Student: The target is a bacterial CinA-like protein, with this sequence: MNTAPLKNPALSASSGDSGESIQALASLLKNRGLTISVAESCTGGLLASMLTELAGSSAYFVAGVVAYANPAKTAFLGVPPDLIERNGAVSAEVAAAMAEGILRKTGSDLALSITGIAGPDGGTTEKPVGTVYLGLADCNGSSAKLLQLSGSRNNIRILSATSAMEWAIHHLATAPNKLKR

The starting design is a 74-residue minibinder: PRRDEPLEVLRARRLPDPDSDDPDRYVLIILVRIGDRAAAGVAAVVNGRGRLDVLDYELDVEVDDGVVRLRYVD

Predicted starting complex, target first:
Amino acid sequence: MNTAPLKNPALSASSGDSGESIQALASLLKNRGLTISVAESCTGGLLASMLTELAGSSAYFVAGVVAYANPAKTAFLGVPPDLIERNGAVSAEVAAAMAEGILRKTGSDLALSITGIAGPDGGTTEKPVGTVYLGLADCNGSSAKLLQLSGSRNNIRILSATSAMEWAIHHLATAPNKLKR
Amino acid sequence: PRRDEPLEVLRARRLPDPDSDDPDRYVLIILVRIGDRAAAGVAAVVNGRGRLDVLDYELDVEVDDGVVRLRYVD
């Protein structure tokens, strides 16, 4: 049947939704000849793992960096130490800087970053467990997105990575076809 | 690619967009089977119309009253 009901979005840690997002993003990147790199903290390499799940992922995936400690964010991604000191590592500013950093280091067309508090410890009143910032960067600049997630440490990590991929899909689907240069 | 293989929409869902709640402009992930192959693709929908590129096919997307329909592009 060439029809189906449209489902409303749901934020859940479903392996089925994750797999569809991986395939969709991979297809979009391949069809446009675009490359992607990622910078991760709390997800520990899970986003890079998802992006490389499909055979042929070398066509679009350039590199992933896990910058778990704050000095690693500076050393590997060029995040200014003063930015981390002023805003904390879990912030819009650091997420954007992480994405800008990996974009610059790799020459990719698109970059994603993730920094957040997966728990069960490490939250504060102002930034509770489940506070996650995503970064996105391309030749036109960078931006950040705040997520307020719930669940186990593993659920928060999975939702963070899946949301980053879905943001990239939305970004590419609504942007001009020519991101290169 | 052949334009007469059966099309089956297996699943269609709207991506959330925190920057917009526009009911007339949104992004779908669509899982489709074309003949004996299945894959997921992306369509930007404007006023119930969009385009899906998947498995080297280009398909028209129509959304009407909460139902997603696919057709081969002419």

How does it sit on the target?

Tutor: Every structure and binding effect here comes from computation, not measurement. The binder holds the target's N-terminal segment between strand 1 and the region around strand 6. Binder A12, R14, G66, V68 and L70 make backbone hydrogen bonds to that segment, while L28 and V68 touch target L6. The binder also lies against target helices: its R11 and R13 form salt bridges with target E20, and its L15, V27, I29, A40 and V42 supply packing.

Student: For binding, is the variant with L31Y, R69F and L70F an upgrade or a downgrade?

Tutor: A predicted downgrade. On strand 2, Y31 rests against target E20, which leucine only grazed. But on strand 6, F69 loses arginine's contact with target T3, and F70 gives up the backbone hydrogen bonds to target N2. Loosening that segment may be the cost, though no substitution is isolated.

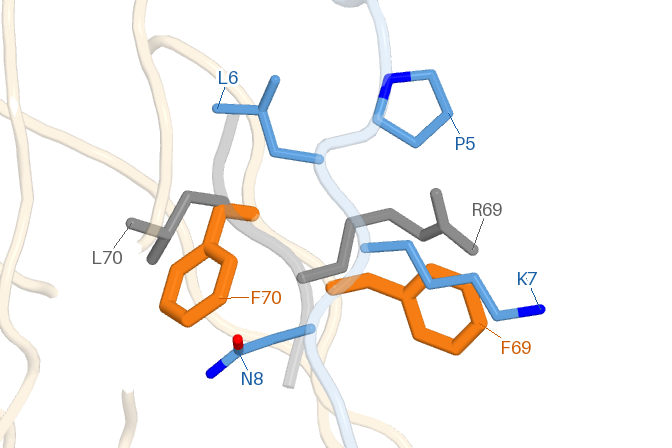
L70F and R69F near target P5, L6, K7 and N8, with the old binder laid onto the new pose, old side chains gray, new ones orange and target residues blue. Only one of the repeated predictions is pictured each time, with dashes for its possible hydrogen bonds; the text counts only contacts that most of the models share.

Student: Is V63Y harmful or helpful?

Tutor: Neither, in the prediction. The larger ring on strand 5 packs against target L6, which valine hardly reached. However, the pose shifts and binder V9 loses target N2 and T3, so gain and loss may cancel.

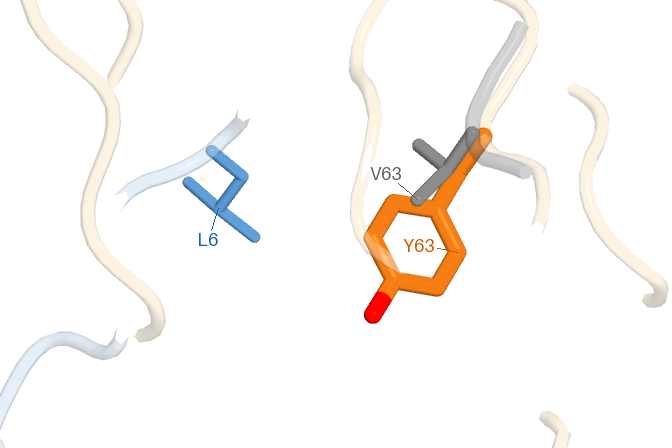
V63Y beside target L6.

Student: What do L7F, L15F and D17G do to the strength of the complex?

Tutor: They are predicted to weaken it. Binder L7 only brushed target M1 and N2, but loop residue L15 packed against target E166, I169 and H170, and binder D17 hydrogen-bonded to that histidine. The variant has no reliable pose, so its contacts are unknown. Disturbing the loop is one plausible cause.

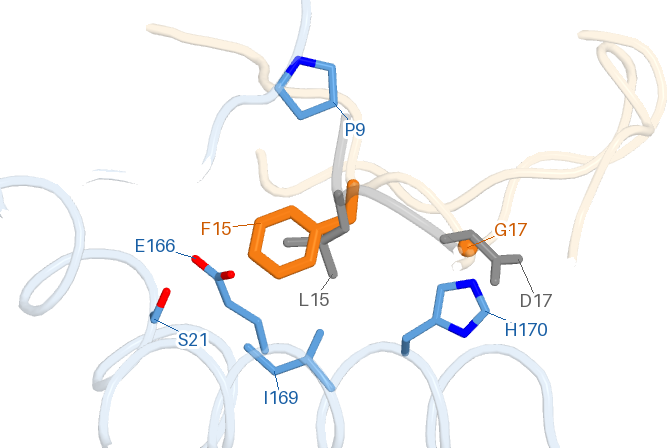
L15F and D17G with target P9, S21, E166, I169 and H170.

Student: Is R11F an upgrade or a downgrade?

Tutor: A computed downgrade. On strand 1, arginine formed salt bridges with target D17 and E20, despite lying near the positive target K7. Phenylalanine cannot pair with those acids, which may explain why no convincing pose emerges.

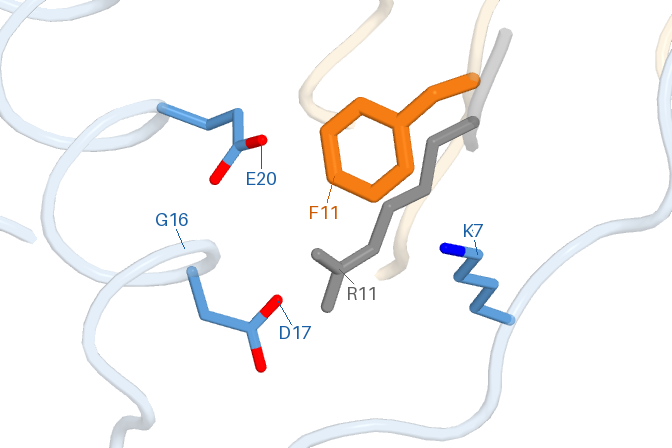
R11F with target K7, G16, D17 and E20.

Student: Does V67A harm or help?

Tutor: Apparently neither, as modelled. Valine on strand 6 lay against target T3, whereas alanine just skims target N8. Binder R14 also loses its backbone bond to target K7. The valine's packing seems to contribute little.

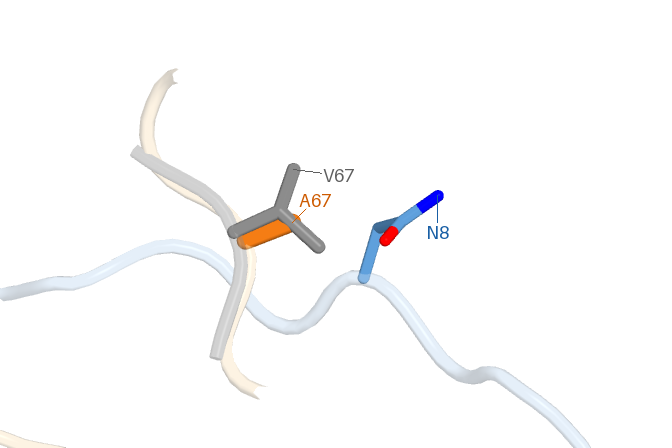
V67A near target N8, with the old binder laid onto the new pose.

Student: What does V67R do to the complex?

Tutor: It strengthens it, in the prediction. Arginine hydrogen-bonds to target T3 and packs along target A4 and P5. A long side chain with a polar tip can do both jobs, which probably explains its advantage over valine and alanine. This variant becomes the running best.

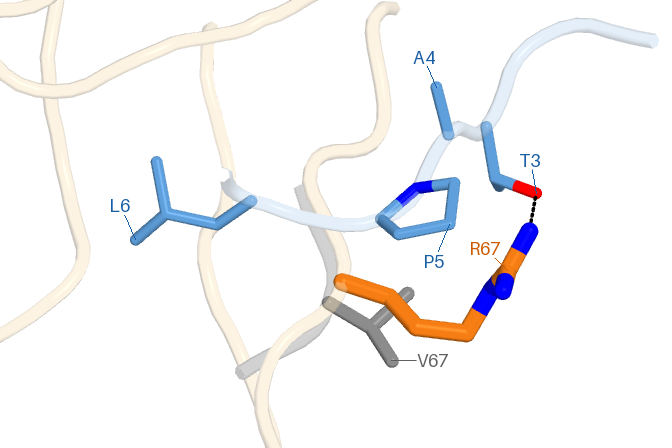
V67R with target T3, A4, P5 and L6.

Student: On that background, are R11K, A39M and L70R an upgrade or a downgrade?

Tutor: A large predicted downgrade, with no trustworthy pose. Binder R11 paired with target D17 and E20, A39 on strand 3 grazed target Q23, and L70 bonded through its backbone to target N2. Lysine keeps the charge but lacks arginine's broad hydrogen-bonding tip. That might matter, but the other substitutions could equally be responsible.

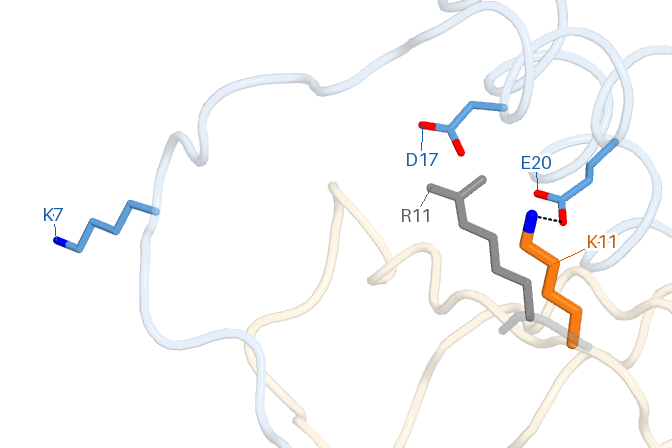
R11K with target K7, D17 and E20.

Student: Are R11Y, A12L and L15V harmful or helpful?

Tutor: Very harmful, by the prediction, and the binder's placement is uncertain. Tyrosine removes the charge facing target D17 and E20. Leucine adds bulk where binder A12 bonded to the backbone of target K7, and valine shortens the side chain that reached target E166 and I169. Any of these could contribute.

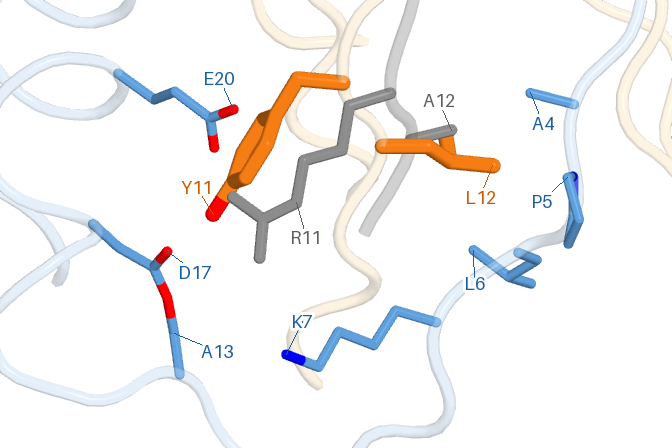
R11Y and A12L with target A4, P5, L6, K7, A13, D17 and E20, with the variant laid onto the earlier design's pose.

Student: How does R14K affect the strength of the complex?

Tutor: Nothing notable is predicted. Binder R14, on strand 1, had a backbone bond to target K7 and touched target P9. Lysine keeps no consistent contact, and the contacts don't explain why that costs so little.

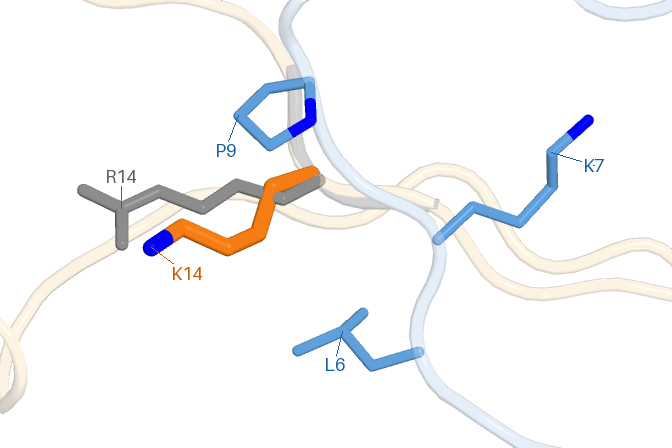
R14K with target L6, K7 and P9.

Student: Is R11G an upgrade or a downgrade?

Tutor: A modelled downgrade. Glycine loses the salt bridges to target D17 and E20 and makes no lasting contact of its own. Since both removing the side chain and substituting phenylalanine fare worse, the likely loss is arginine's pairing with the acids.

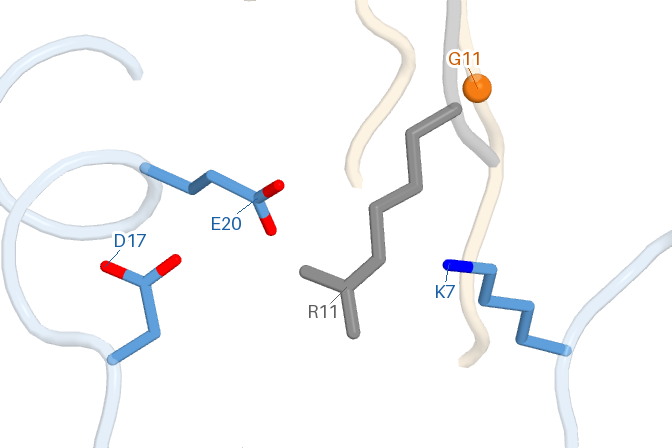
R11G with target K7, D17 and E20.

Student: Do V9T, R13T and P16A harm or help?

Tutor: They appear harmful in the prediction. On strand 1, T9 keeps valine's packing on target N2, T3 and A4, trading a backbone bond with target M1 for a hydrogen bond to N2. In the loop, A16 touches target P9. Binder T13 still meets target K7, but loses arginine's salt bridges to target D17, E20 and E166 and its hydrogen bond to S21. That lost network is the likeliest cause, though it isn't tested alone.

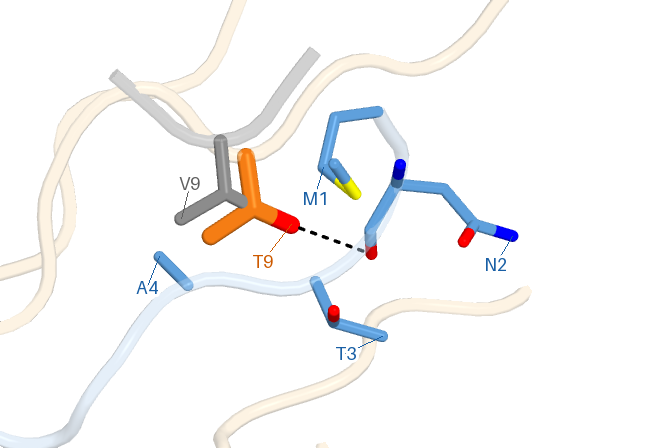
V9T with target M1, N2, T3 and A4.

Student: What does Y26R do to the complex?

Tutor: It is predicted to weaken it greatly, leaving no dependable pose. In the running best, this strand 2 tyrosine packs against target L6. A charged group probably suits that leucine poorly, although the substitution might also disturb the binder's own fold.

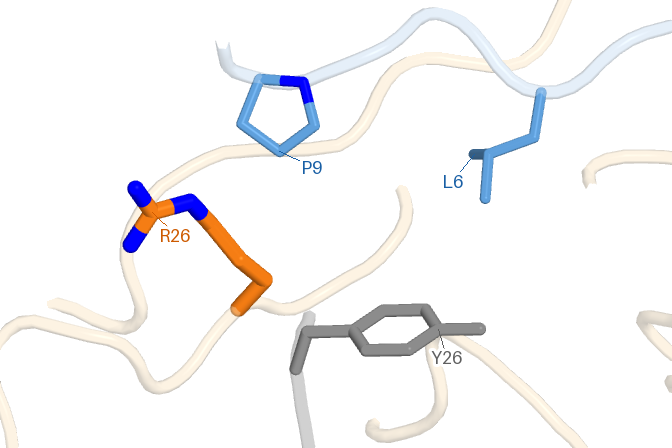
Y26R with target L6 and P9, with the variant laid onto the earlier design's pose.

Student: Is L28Q an upgrade or a downgrade?

Tutor: A downgrade, as computed. Binder L28, also on strand 2, packed against target L6, and glutamine doesn't hold that contact. The pose moves, and binder V9 lets go of target M1, N2 and T3. This suggests that nonpolar packing around L6 helps position the whole segment.

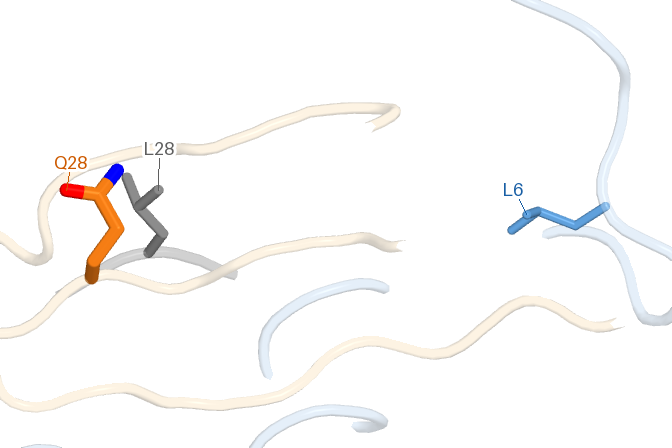
L28Q beside target L6.

Student: Are P16E, A39S and D53R harmful or helpful?

Tutor: Helpful, according to the prediction. Binder E16 only skims the target around P9, and S39 grazes target Q23 as alanine did. On strand 4, R53 keeps the backbone hydrogen bond to target N31, adds one to target S27 and packs against N31. Its longer side chain may help, but the credit belongs to the set, which is carried into the new running best.

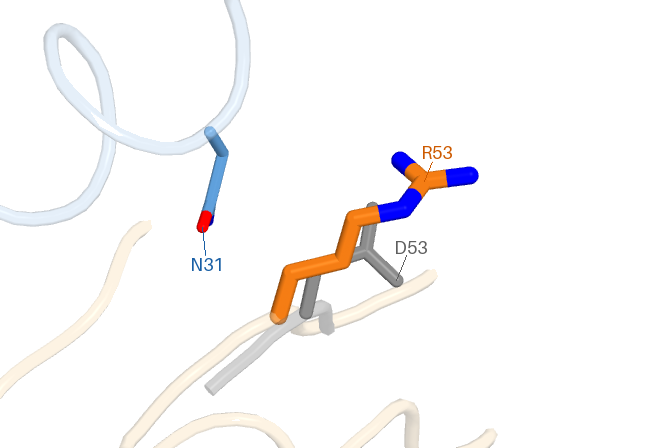
D53R beside target N31.

Student: What does L31S do to the strength of the complex?

Tutor: It strengthens it greatly, in the prediction. Leucine scarcely touched target E20 and Q23, whereas serine hydrogen-bonds to E20. Nearby, binder I29 now packs against E20, A40 moves its backbone bond from target Q23 to S27, and R53 loses its bond to S27. A small hydroxyl side chain seems to suit the acid and let the helix settle. Tyrosine also has a hydroxyl, but in the earlier combination it only packed there. S31 joins the running best.

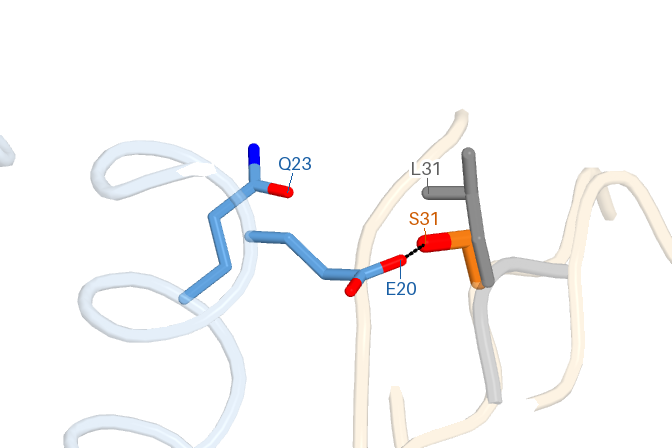
L31S with target E20 and Q23.

Student: Is V68Y an upgrade or a downgrade?

Tutor: A predicted downgrade. Valine on strand 6 bonded to the backbone of target A4 and packed against target L6. Tyrosine maintains neither, and in the shifted pose binder V9 loses target M1, N2 and T3. The ring is probably too bulky for this spot.

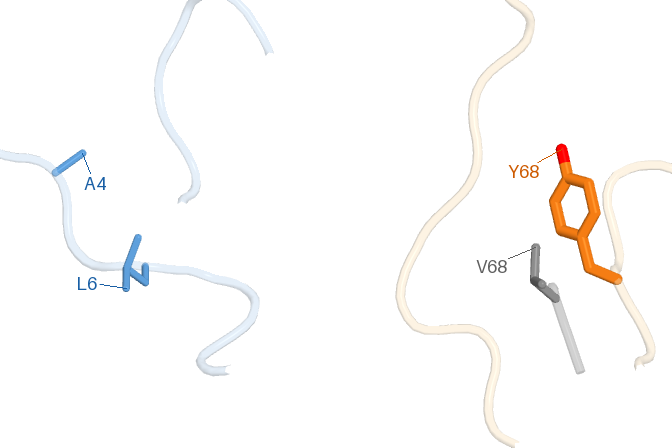
V68Y with target A4 and L6.

Student: Does D17E harm or help?

Tutor: Neither, apparently, in the modelled complex. Like aspartate, glutamate in this binder loop hydrogen-bonds to target H170 and packs against it. The extra length seems tolerated, and the running best keeps aspartate.

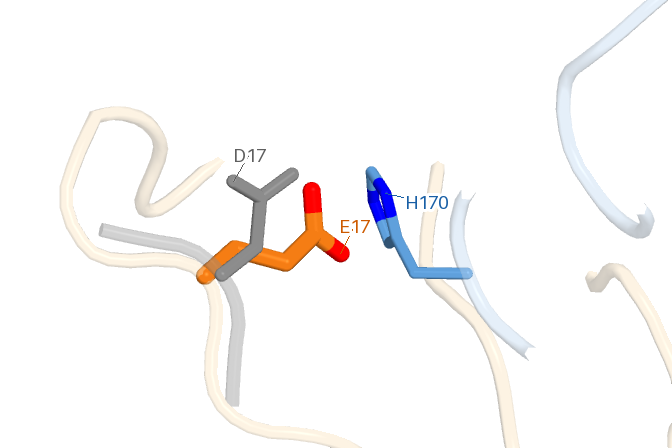
D17E beside target H170.

Student: Which design comes out best overall?

Tutor: The one carrying P16E, L31S, A39S, D53R and V67R. Its interface is confidently modelled, and it is predicted to bind far better than the start. Its sequence is: PRRDEPLEVLRARRLEDPDSDDPDRYVLIISVRIGDRASAGVAAVVNGRGRLRVLDYELDVEVDDGRVRLRYVD

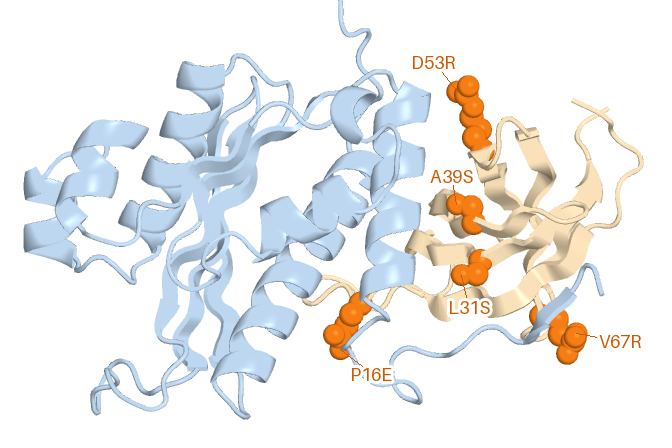
The whole final complex, with the target pale blue, the binder pale orange and side chains that differ from the start as orange spheres.

Student: So what does this target want from a binder?

Tutor: Along the target's N-terminal segment, the predictions favor backbone pairing through binder positions 9, 12, 14, 66, 68 and 70, with arginine at 67 reaching target T3. Around target L6, they favor tyrosine at 26, leucine at 28 and a compact valine at 68.

At the acidic patch around target E20, they favor arginine at binder 11 and a small hydrogen-bond donor, serine, at 31. Arginine at 13 also looks valuable, though it is changed only in combination. Against the helices, the best design keeps L15 and V42 for nonpolar packing, A40 and R53 for backbone bonds, and an acid at 17 for target H170, where aspartate and glutamate serve about equally.

The predictions argue against removing the charge at 11, putting arginine at 26 or glutamine at 28, and crowding 68 with a large ring.